The target is a UfSP1/2/DUB catalytic domain-containing protein from Teratosphaeriaceae.

Target sequence: MNPGLPINPRTATLLAAETNTNTLPAILPQLSHLLSHSPDLHLAFLSHPSTPQIWKFVPTEGQWCGYRNLQMLLLSLASILPPTSPVLQKNDFLKTKLTIPHLQLLIESAWTQGFNAHSRDQLGGRLVGTTTFIGTPEAEALLLSLGVPCTGRVFKGPEAWIELLDSVEEYFSPSDSLSTPPDGNPVNVVPDDTPLECKGGRGRVISTTRPPIFLQRPGHSMAIIGLSRCTSGKRRLLVFDPAWSPPSSLRREGGLLTCGECEGWAAKWMLRQYRKGGRYLGRWREFETVSVDL

Starting minibinder sequence: MTPREQFKEVYDALSVAYRAEQRRLGALRRSARRRIREAREAVEASGGGNLEALWALHEAQILLNETISAMPDTTIAFLDILEDELERL

Predicted starting complex, target first:
């Protein structure tokens, strides 16, 4: 990671005045619906349904992908944590979408408190007012400074992408060891509301109570919002990539796509931005993640 | 021609194009990394006083970032979808 340049003042103003025009809060039920109709799906896990898709906002957005991933992660986390959580009680601002300048200030504060402070020197000592990229050390520092336990991981070598998939599958997999919710469902599982009348594959989509994982690959970062496994055994990461806005078909209000809209090539094409398979992942020899320890 | 034969023909043609693009991007990344190494050595040899070496390092780092960011995403998506259809058919 290298220090960025001073930010253009007009871009700084736009980032500080950001609204929710680049935010889609109810996307995961639609993705669950699309995935459940895939004829080749065996199993998929999705992040908590409250997790929004957030994408690029200003024309020169390329440097901000790490902050977009933090916005998605923090909003998901704020919805998952109980209101009595010390994290929410001490940091009430987490209940709304944080601007990029606000995130920059929080990371600088985390460095001052001693969290990953060695990264400060590598990044030139400042984030506010700069185009500096952030990665997993900055995401980890922020989370730890808010009192959120988290784990950073590094995957290296020719099989790094496979090890990444294994780690992500474990993170989203249901557990029977912690507690049973009052309705008897497994821990970290949200009930499936998919209509029985819709034709589709025989696979299952499980909505979990897990926030997304912050993913860094060389030159880019994304939010991991799940994992799918095909009947062939192939696995794919499910991601929100800040460089992509959602398809217009998924932005409409008033309910799920029809069964006809979930079938055929058009549905597969809508899913293309959300799925990362071996062709994409296998190009890299290194990945880094930060996952919340709930 | 059957749907499977049609998908296979397109799949094979795109696979050739994909492998060619991967080789091209790999060569560009290797070139960028080499330029970074050379510029970094020149900066160190001058104790940071060689402005030309600092600019060369900066430009080589930009080149590396651009070649890393250049993904054949459309081709990857087509190949992934075609492969799934071929396995189904």
């Amino acid at each position: 990671m290298n220090p960025g340049l001073p930010i253009n003042p007009r871009t700084a103003t736009l980032l500080a005045a950001e609204t929710n025009t680049n935010t889609l809060p109810a996307i995961l039920p639609q993705l669950s619906h699309l995935l459940s109709h895939s004829p080749d799906l065996h199993l998929a896990f999705l992040s908590h349904p409250s997790t929004p898709q957030i994408w690029k906002f200003v024309p020169t957005e390329g440097q901000w992908c790490g902050y977009r991933n933090l916005q998605m992660l923090l909003l998901s986390l704020a919805s998952i944590l109980p209101p009595t959580s010390p994290v929410l009680q001490k940091n009430d601002f987490l209940k709304t979408k944080l601007t990029i300048p606000h995130l920059q200030l929080l990371i600088e504060s985390a460095w001052t408190q001693g969290f990953n402070a060695h990264s400060r020197d590598q990044l030139g000592g400042r984030l506010v007012g700069t185009t500096t990229f952030i990665g997993t050390p900055e995401a980890e520092a922020l989370l730890l400074s808010l009192g959120v336990p988290c784990t950073g991981r590094v995957f290296k070598g020719p099989e790094a992408w496979i090890e990444l998939l294994d780690s992500v599958e474990e993170y989203f997999s249901p557990s029977d060891s912690l507690s049973t919710p009052p309705d008897g469902n497994p821990v970290n599982v949200v009930p499936d509301d998919t209509p029985l009348e819709c034709k589709g594959g025989r696979g299952r989509v499980i909505s979990t109570t897990r926030p997304p994982i912050f993913l860094q690959r060389p030159g880019h970062s994304m939010a991991i919002i799940g994992l799918s496994r095909c009947t062939s055994g192939k696995r794919r990461l499910l991601v929100f990539d800040p460089a992509w806005s959602p398809p217009s078909s998924l932005r409409r209000e008033g309910g799920l796509l029809t069964c006809g809209e979930c079938e055929g090539w058009a549905a597969k094409w809508m899913l293309r931005q959300y799925r990362k398979g071996g062709r994409y992942l296998g190009r890299w020899r290194e990945f880094e993640t930060v996952s919340v320890d709930l | 021609m059957t749907p499977r034969e049609q998908f296979k023909e397109v799949y094979d043609a795109l696979s050739v194009a994909y492998r060619a693009e991967q080789r091209r991007l790999g060569a560009l990344r290797r070139s960028a990394r080499r330029r970074i190494r050379e510029a970094r050595e020149a900066v160190e040899a001058s104790g940071g006083g060689n402005l030309e070496a600092l600019w060369a390092l900066h430009e080589a780092q930009i080149l590396l970032n651009e070649t890393i960011s250049a993904m054949p995403d459309t081709t990857i998506a087509f190949l992934d979808i075609l492969e799934d259809e071929l396995e189904r058919l």

All structures and effects on binding described here are computed, and none has been measured.

The first design makes the swap Phe78→Tyr in the binder's second helix, where the phenylalanine rests against target Trp265 and Trp269. It seems from the prediction that this variant binds more strongly than the starting design, and it becomes the best design so far. Tyr78 keeps Trp269 but leaves Trp265. The added hydroxyl may suit a partly exposed site, although the contacts offer no clear explanation for the gain.

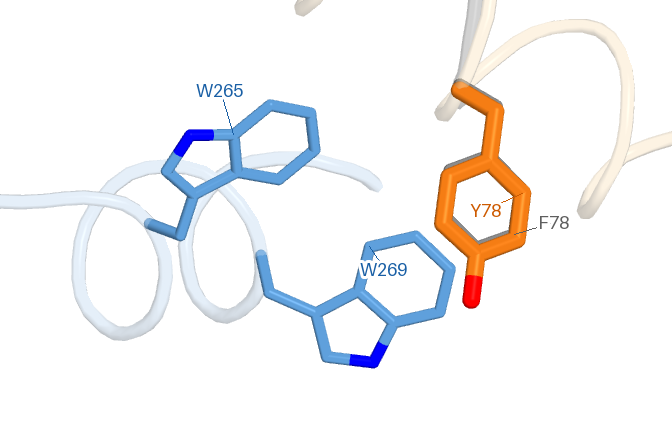
Phe78→Tyr beside target Trp265 and Trp269, with the old side chain in gray, the new one in orange and the target's residues in blue. Throughout, dashed lines are the polar contacts of just the one model drawn; the description keeps to bonds found in a majority of the models.

Ile81→Phe replaces a binder residue that lies against target Trp265, Lys268 and Trp269. Predicted binding with this swap holds steady, and it is not kept. The ring meets the same partners, suggesting that this surface accepts either hydrophobic shape without rewarding extra bulk.

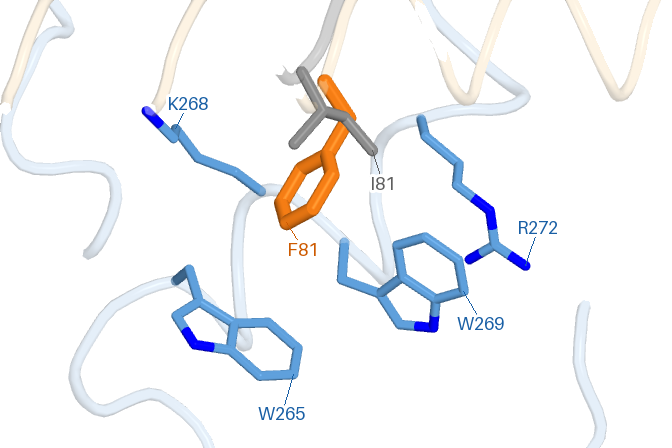
Ile81→Phe with target Trp265, Lys268, Trp269 and Arg272.

In Glu83→Leu + Asp84→Phe, the binder gives up a glutamate that forms salt bridges with target Lys234 and Arg279, and an aspartate that pairs with target Lys234 and Arg236 while lying near the like-charged Asp40. Once both swaps are made, the binder is expected to bind far more loosely, and they are discarded. No reliable pose emerges. Stripping acids from a basic patch is the likely cause, though neither swap can be blamed individually.

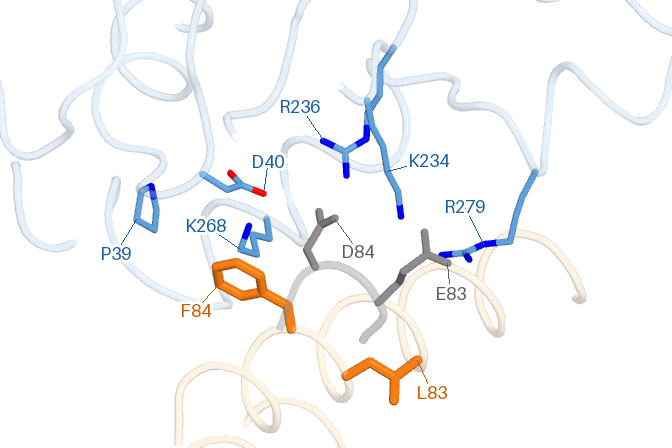
Glu83→Leu + Asp84→Phe with target Pro39, Asp40, Lys234, Arg236, Lys268 and Arg279.

The next design is Ala32→Val + Ser69→Asp. Binder Ala32 has no consistent contact with the target, while Ser69 hydrogen bonds through its backbone to target Arg217 and also to the backbone of target Gly219. The predicted result is better binding, making this the best design so far. Val32 still has no steady partner, but Asp69 forms a salt bridge with Arg217 and a backbone hydrogen bond to target Arg283. The pose shifts, bringing binder Leu54 onto target Leu5 and binder Trp55 against target Pro6 and Ile7. The gain may owe as much to this repositioning as to the new charge, and it cannot be assigned to either swap.

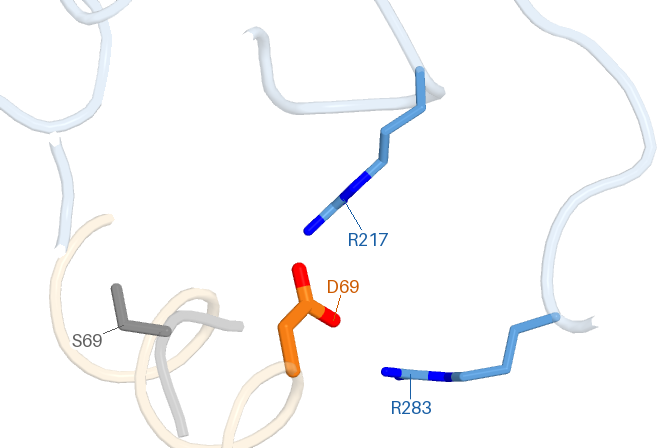
Ser69→Asp with target Arg217 and Arg283, the old binder superimposed on the new pose.

Tyr11→Phe, in the binder's first helix, removes a hydroxyl that hydrogen bonds to target Arg279. The variant appears in the model to bind about as strongly as the best design so far, and is set aside. Phe11 only grazes the arginine, so the hydrogen bond is probably dispensable.

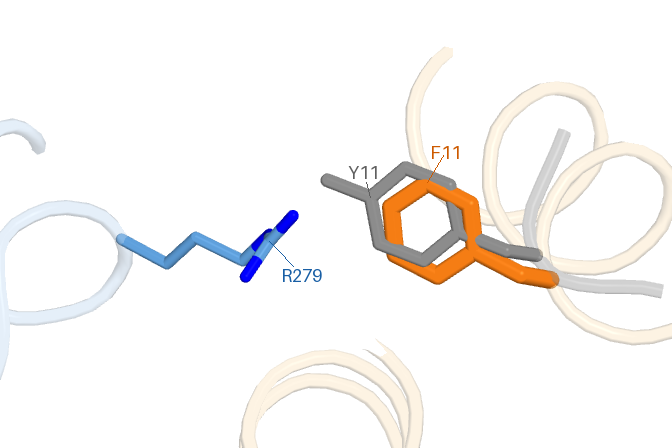
Tyr11→Phe beside target Arg279.

Asp80→Leu alters another partner of target Arg279, this time one that forms a salt bridge with it. Computed binding worsens sharply, and the swap is rejected. Leu80 hardly reaches the arginine, and contacts from binder Tyr11 to Arg279 and binder His58 to target Thr131 also disappear. Because this swap is made alone, it is good evidence that the position needs its carboxylate, whose charge and hydrogen bonds a leucine cannot supply.

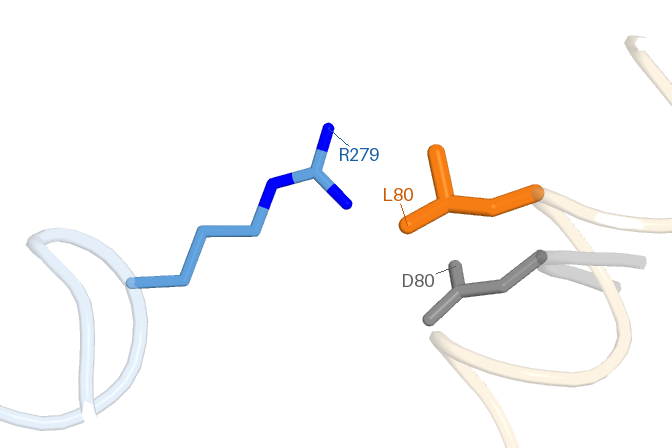
Asp80→Leu beside target Arg279, the old binder superimposed on the new pose.

Ala77→Val + Glu83→Asp enlarges a binder residue that sits against target Arg272 and shortens the acid bridging target Lys234 and Arg279. With these swaps in place, the modelled binder holds the target much more loosely, so neither is retained. Val77 still meets Arg272, but Asp83 reaches only Lys234, and binder Ile81 and Glu85 lose target Trp269 and Lys268, respectively. The shorter acid may be unable to span the basic patch, or the branched valine may disturb the helix's fit.

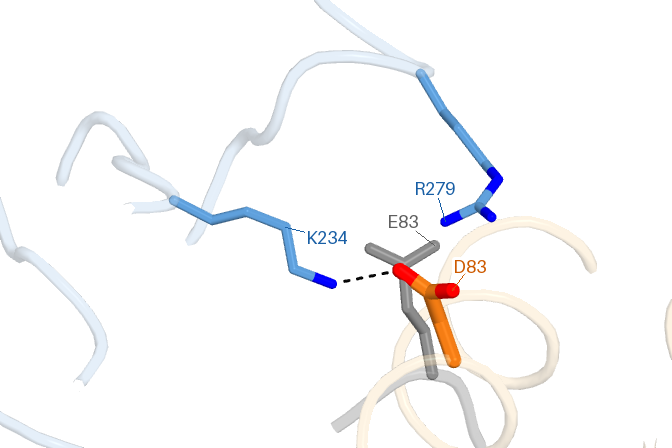
Glu83→Asp with target Lys234 and Arg279.

Leu63→Ile changes the branching of a binder side chain in contact with target Thr60. Here the prediction is for much the same binding, and the leucine stays. Ile63 also rests on Thr60, which suggests that either aliphatic shape serves.

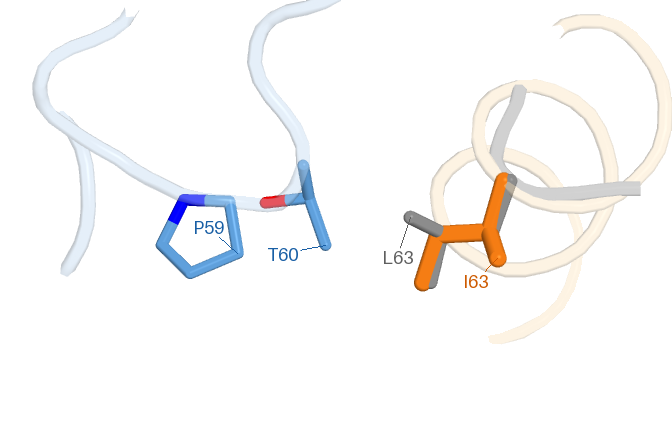
Leu63→Ile with target Pro59 and Thr60.

In Arg29→Trp + Glu87→Leu, the binder's original arginine lies near the like-charged target Arg283, while its glutamate hydrogen bonds to target Ser232 and forms a salt bridge with target Lys234. This variant is predicted to bind far less strongly than the best design so far, and is dropped. Trp29 finds no lasting partner, and Leu87 merely brushes Ser232. Any relief of repulsion is probably outweighed by the lost polar contacts, although the tryptophan may carry a cost of its own.

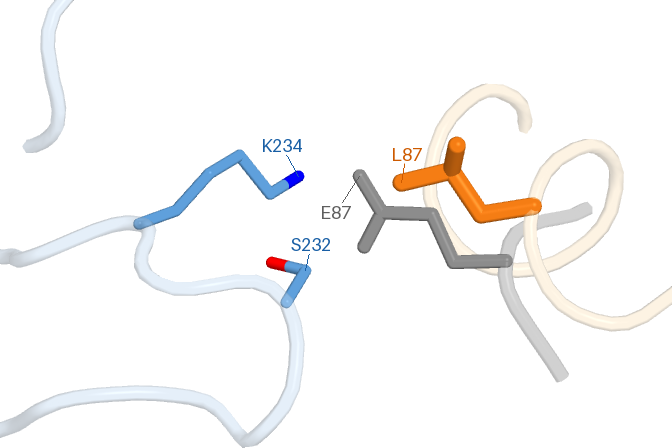
Glu87→Leu with target Ser232 and Lys234.

Glu66→Ala + Glu87→Tyr replaces that same partner of target Ser232 and Lys234, along with a binder glutamate paired with target Lys56. Predicted binding falls steeply, and the pair is not carried forward. Ala66 makes no steady contact, Tyr87 lies against target Thr231 and Ser232 without the salt bridge, and binder Trp55 loses target Pro6, Ile7 and Asn8. Both designs that remove the charge at position 87 thus fare poorly, which suggests that it matters, though each includes a second swap.

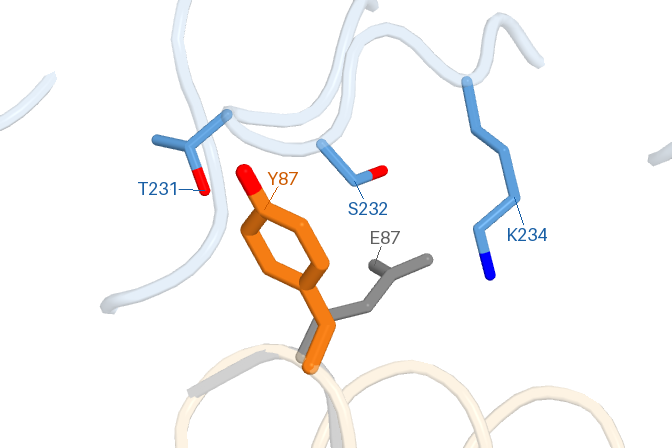
Glu87→Tyr with target Thr231, Ser232 and Lys234.

Ala13→Pro changes a residue of the binder's first helix that has no regular contact with the target. Once the proline is introduced, the binder is computed to bind more tightly, and this becomes the best design so far. Pro13 settles against target Trp265, as does binder Ala17, while binder Val10 meets target Lys268 and binder Leu14 meets target Trp269. Binder Tyr11 loses its bond to target Arg279, and binder Arg29 is no longer close to target Arg283. Proline usually disrupts a helix, but here it may bend or reposition this one so that a nonpolar face covers the tryptophans.

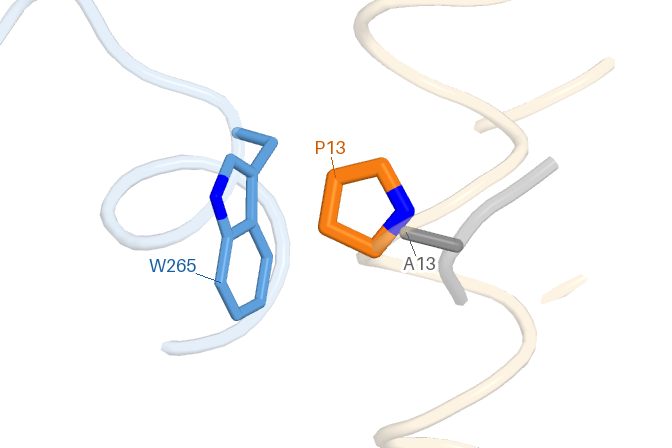
Ala13→Pro beside target Trp265, the old binder superimposed on the new pose.

His58→Phe + Pro72→Tyr replaces a binder histidine that touches target Leu5 and hydrogen bonds to target Gln63, and a proline in marginal contact with target Arg283. The computed outcome is essentially unchanged binding, so the swaps are left out. Phe58 lies against target Leu5, Gln63 and Thr131, and Tyr72 against Arg283. The extra packing may simply offset the lost hydrogen bond.

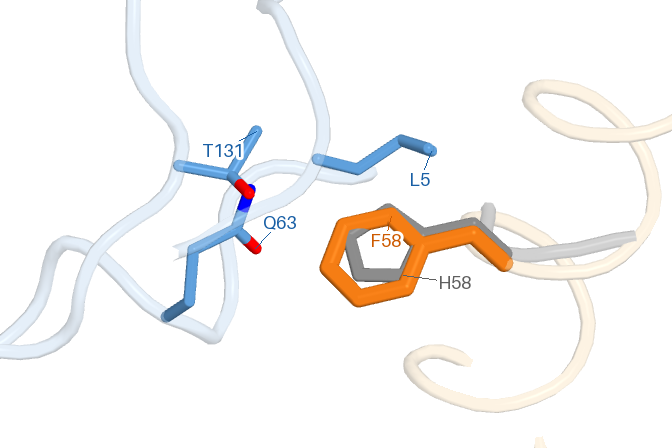
His58→Phe with target Leu5, Gln63 and Thr131.

Ile76→Asp puts a charge where the binder's isoleucine rests on target Arg279 and Tyr280. The model suggests that this variant binds about as well as the best design so far, which remains in place. Asp76 keeps Arg279 and exchanges Tyr280 for a salt bridge with target Arg283, plausibly an even trade at a site with both aromatic and basic neighbors.

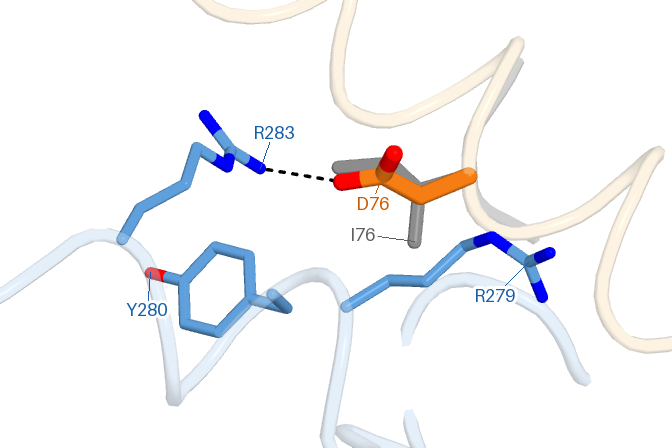
Ile76→Asp with target Arg279, Tyr280 and Arg283.

In Ala17→Gln + Glu66→Asp, the binder's alanine contacts target Trp265 and Trp269, and its glutamate pairs with target Lys56. Binding is expected to hold, and neither swap is taken up. Gln17 meets both tryptophans and Asp66 preserves the salt bridge, so each position seems to tolerate a change of length while its contacts survive.

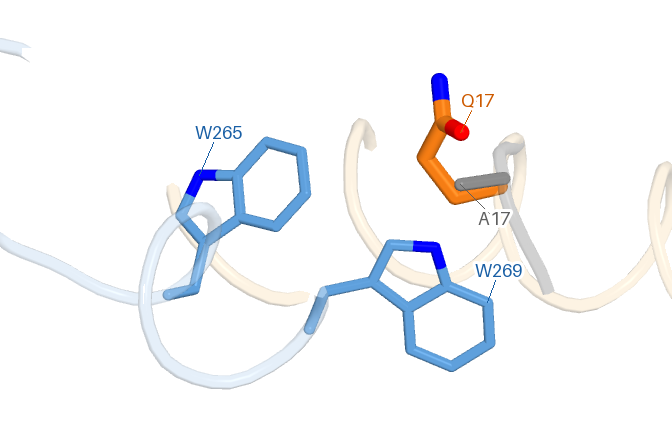
Ala17→Gln with target Trp265 and Trp269.

Asp69→Asn neutralizes a binder residue that by now has only a faint contact with target Arg217. With the amide in place, the binder is predicted to bind much as before, and the aspartate is retained. Asn69 has no steady partner. The salt bridge first made by Asp69 has already faded in this pose, which probably explains why the charge can be spared.

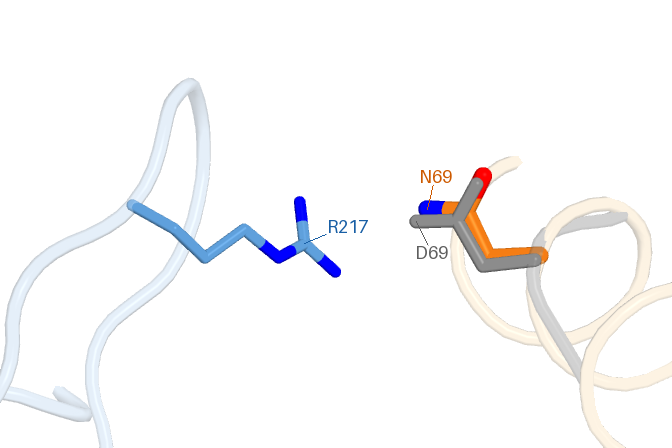
Asp69→Asn beside target Arg217.

Ala17→Glu + Ala77→Ser replaces two binder alanines, the first against target Trp265 and Trp269 and the second against target Arg272. The prediction is for far worse binding, and the pair is discarded. Ser77 stays on Arg272, but Glu17 leaves the tryptophans, and binder Val10, Pro13 and Leu14 lose target Lys268, Trp265 and Trp269, respectively. Since neutral glutamine is tolerated at position 17, a charge against the aromatic surface may be what dislodges the first helix. The serine could also contribute, as both designs that replace Ala77 do poorly.

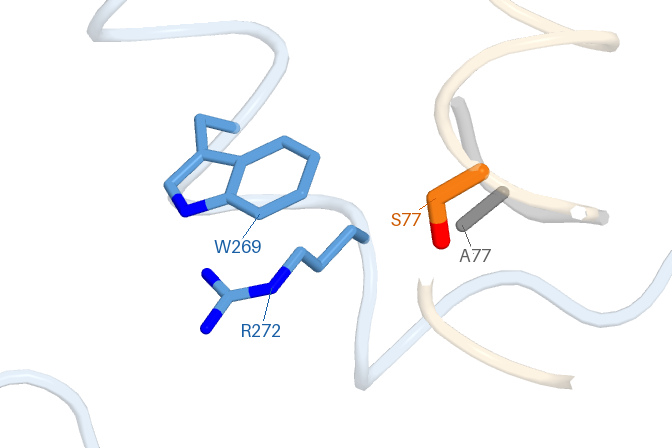
Ala77→Ser with target Trp269 and Arg272.

The best design overall carries Phe78→Tyr + Ala32→Val + Ser69→Asp + Ala13→Pro. It is predicted to bind far better than the starting design, with a confidently modelled interface.

Final sequence: MTPREQFKEVYDPLSVAYRAEQRRLGALRRSVRRRIREAREAVEASGGGNLEALWALHEAQILLNETIDAMPDTTIAYLDILEDELERL

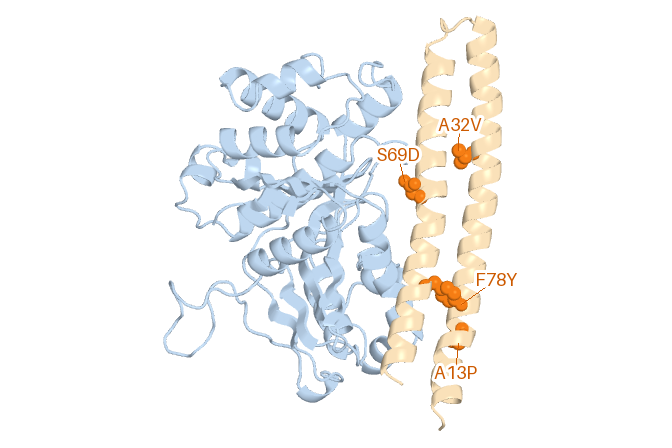
The whole final complex, with the target in pale blue, the binder in pale orange and the side chains that differ from the start as orange spheres.

For this target, the predictions favor a row of acids on the binder's second helix facing the target's basic residues. Asp80, paired with target Arg279, has the most direct support. Glu83, Asp84 and Glu87, which gather around target Lys234 and extend to Arg279 and Arg236, also appear important, although they are only ever changed alongside another residue. The predictions also favor uncharged, mostly nonpolar cover for target Trp265, Lys268 and Trp269, supplied by binder Val10, Pro13, Leu14, Ala17, Tyr18 and Ile81, with tyrosine preferred to phenylalanine at position 78. Farther along the interface, binder Trp55 lies across the target loop from Leu5 to Pro9, and an acid of either length at position 66 pairs with target Lys56.

Binder positions 11, 58, 63, 69, 72, 76 and 81 accept the alternatives tried without a predicted gain. The changes to avoid, on the same computed evidence, are hydrophobic replacements in the acidic row and, less certainly, a shorter acid at position 83, a charge at position 17 or a residue larger than alanine at position 77.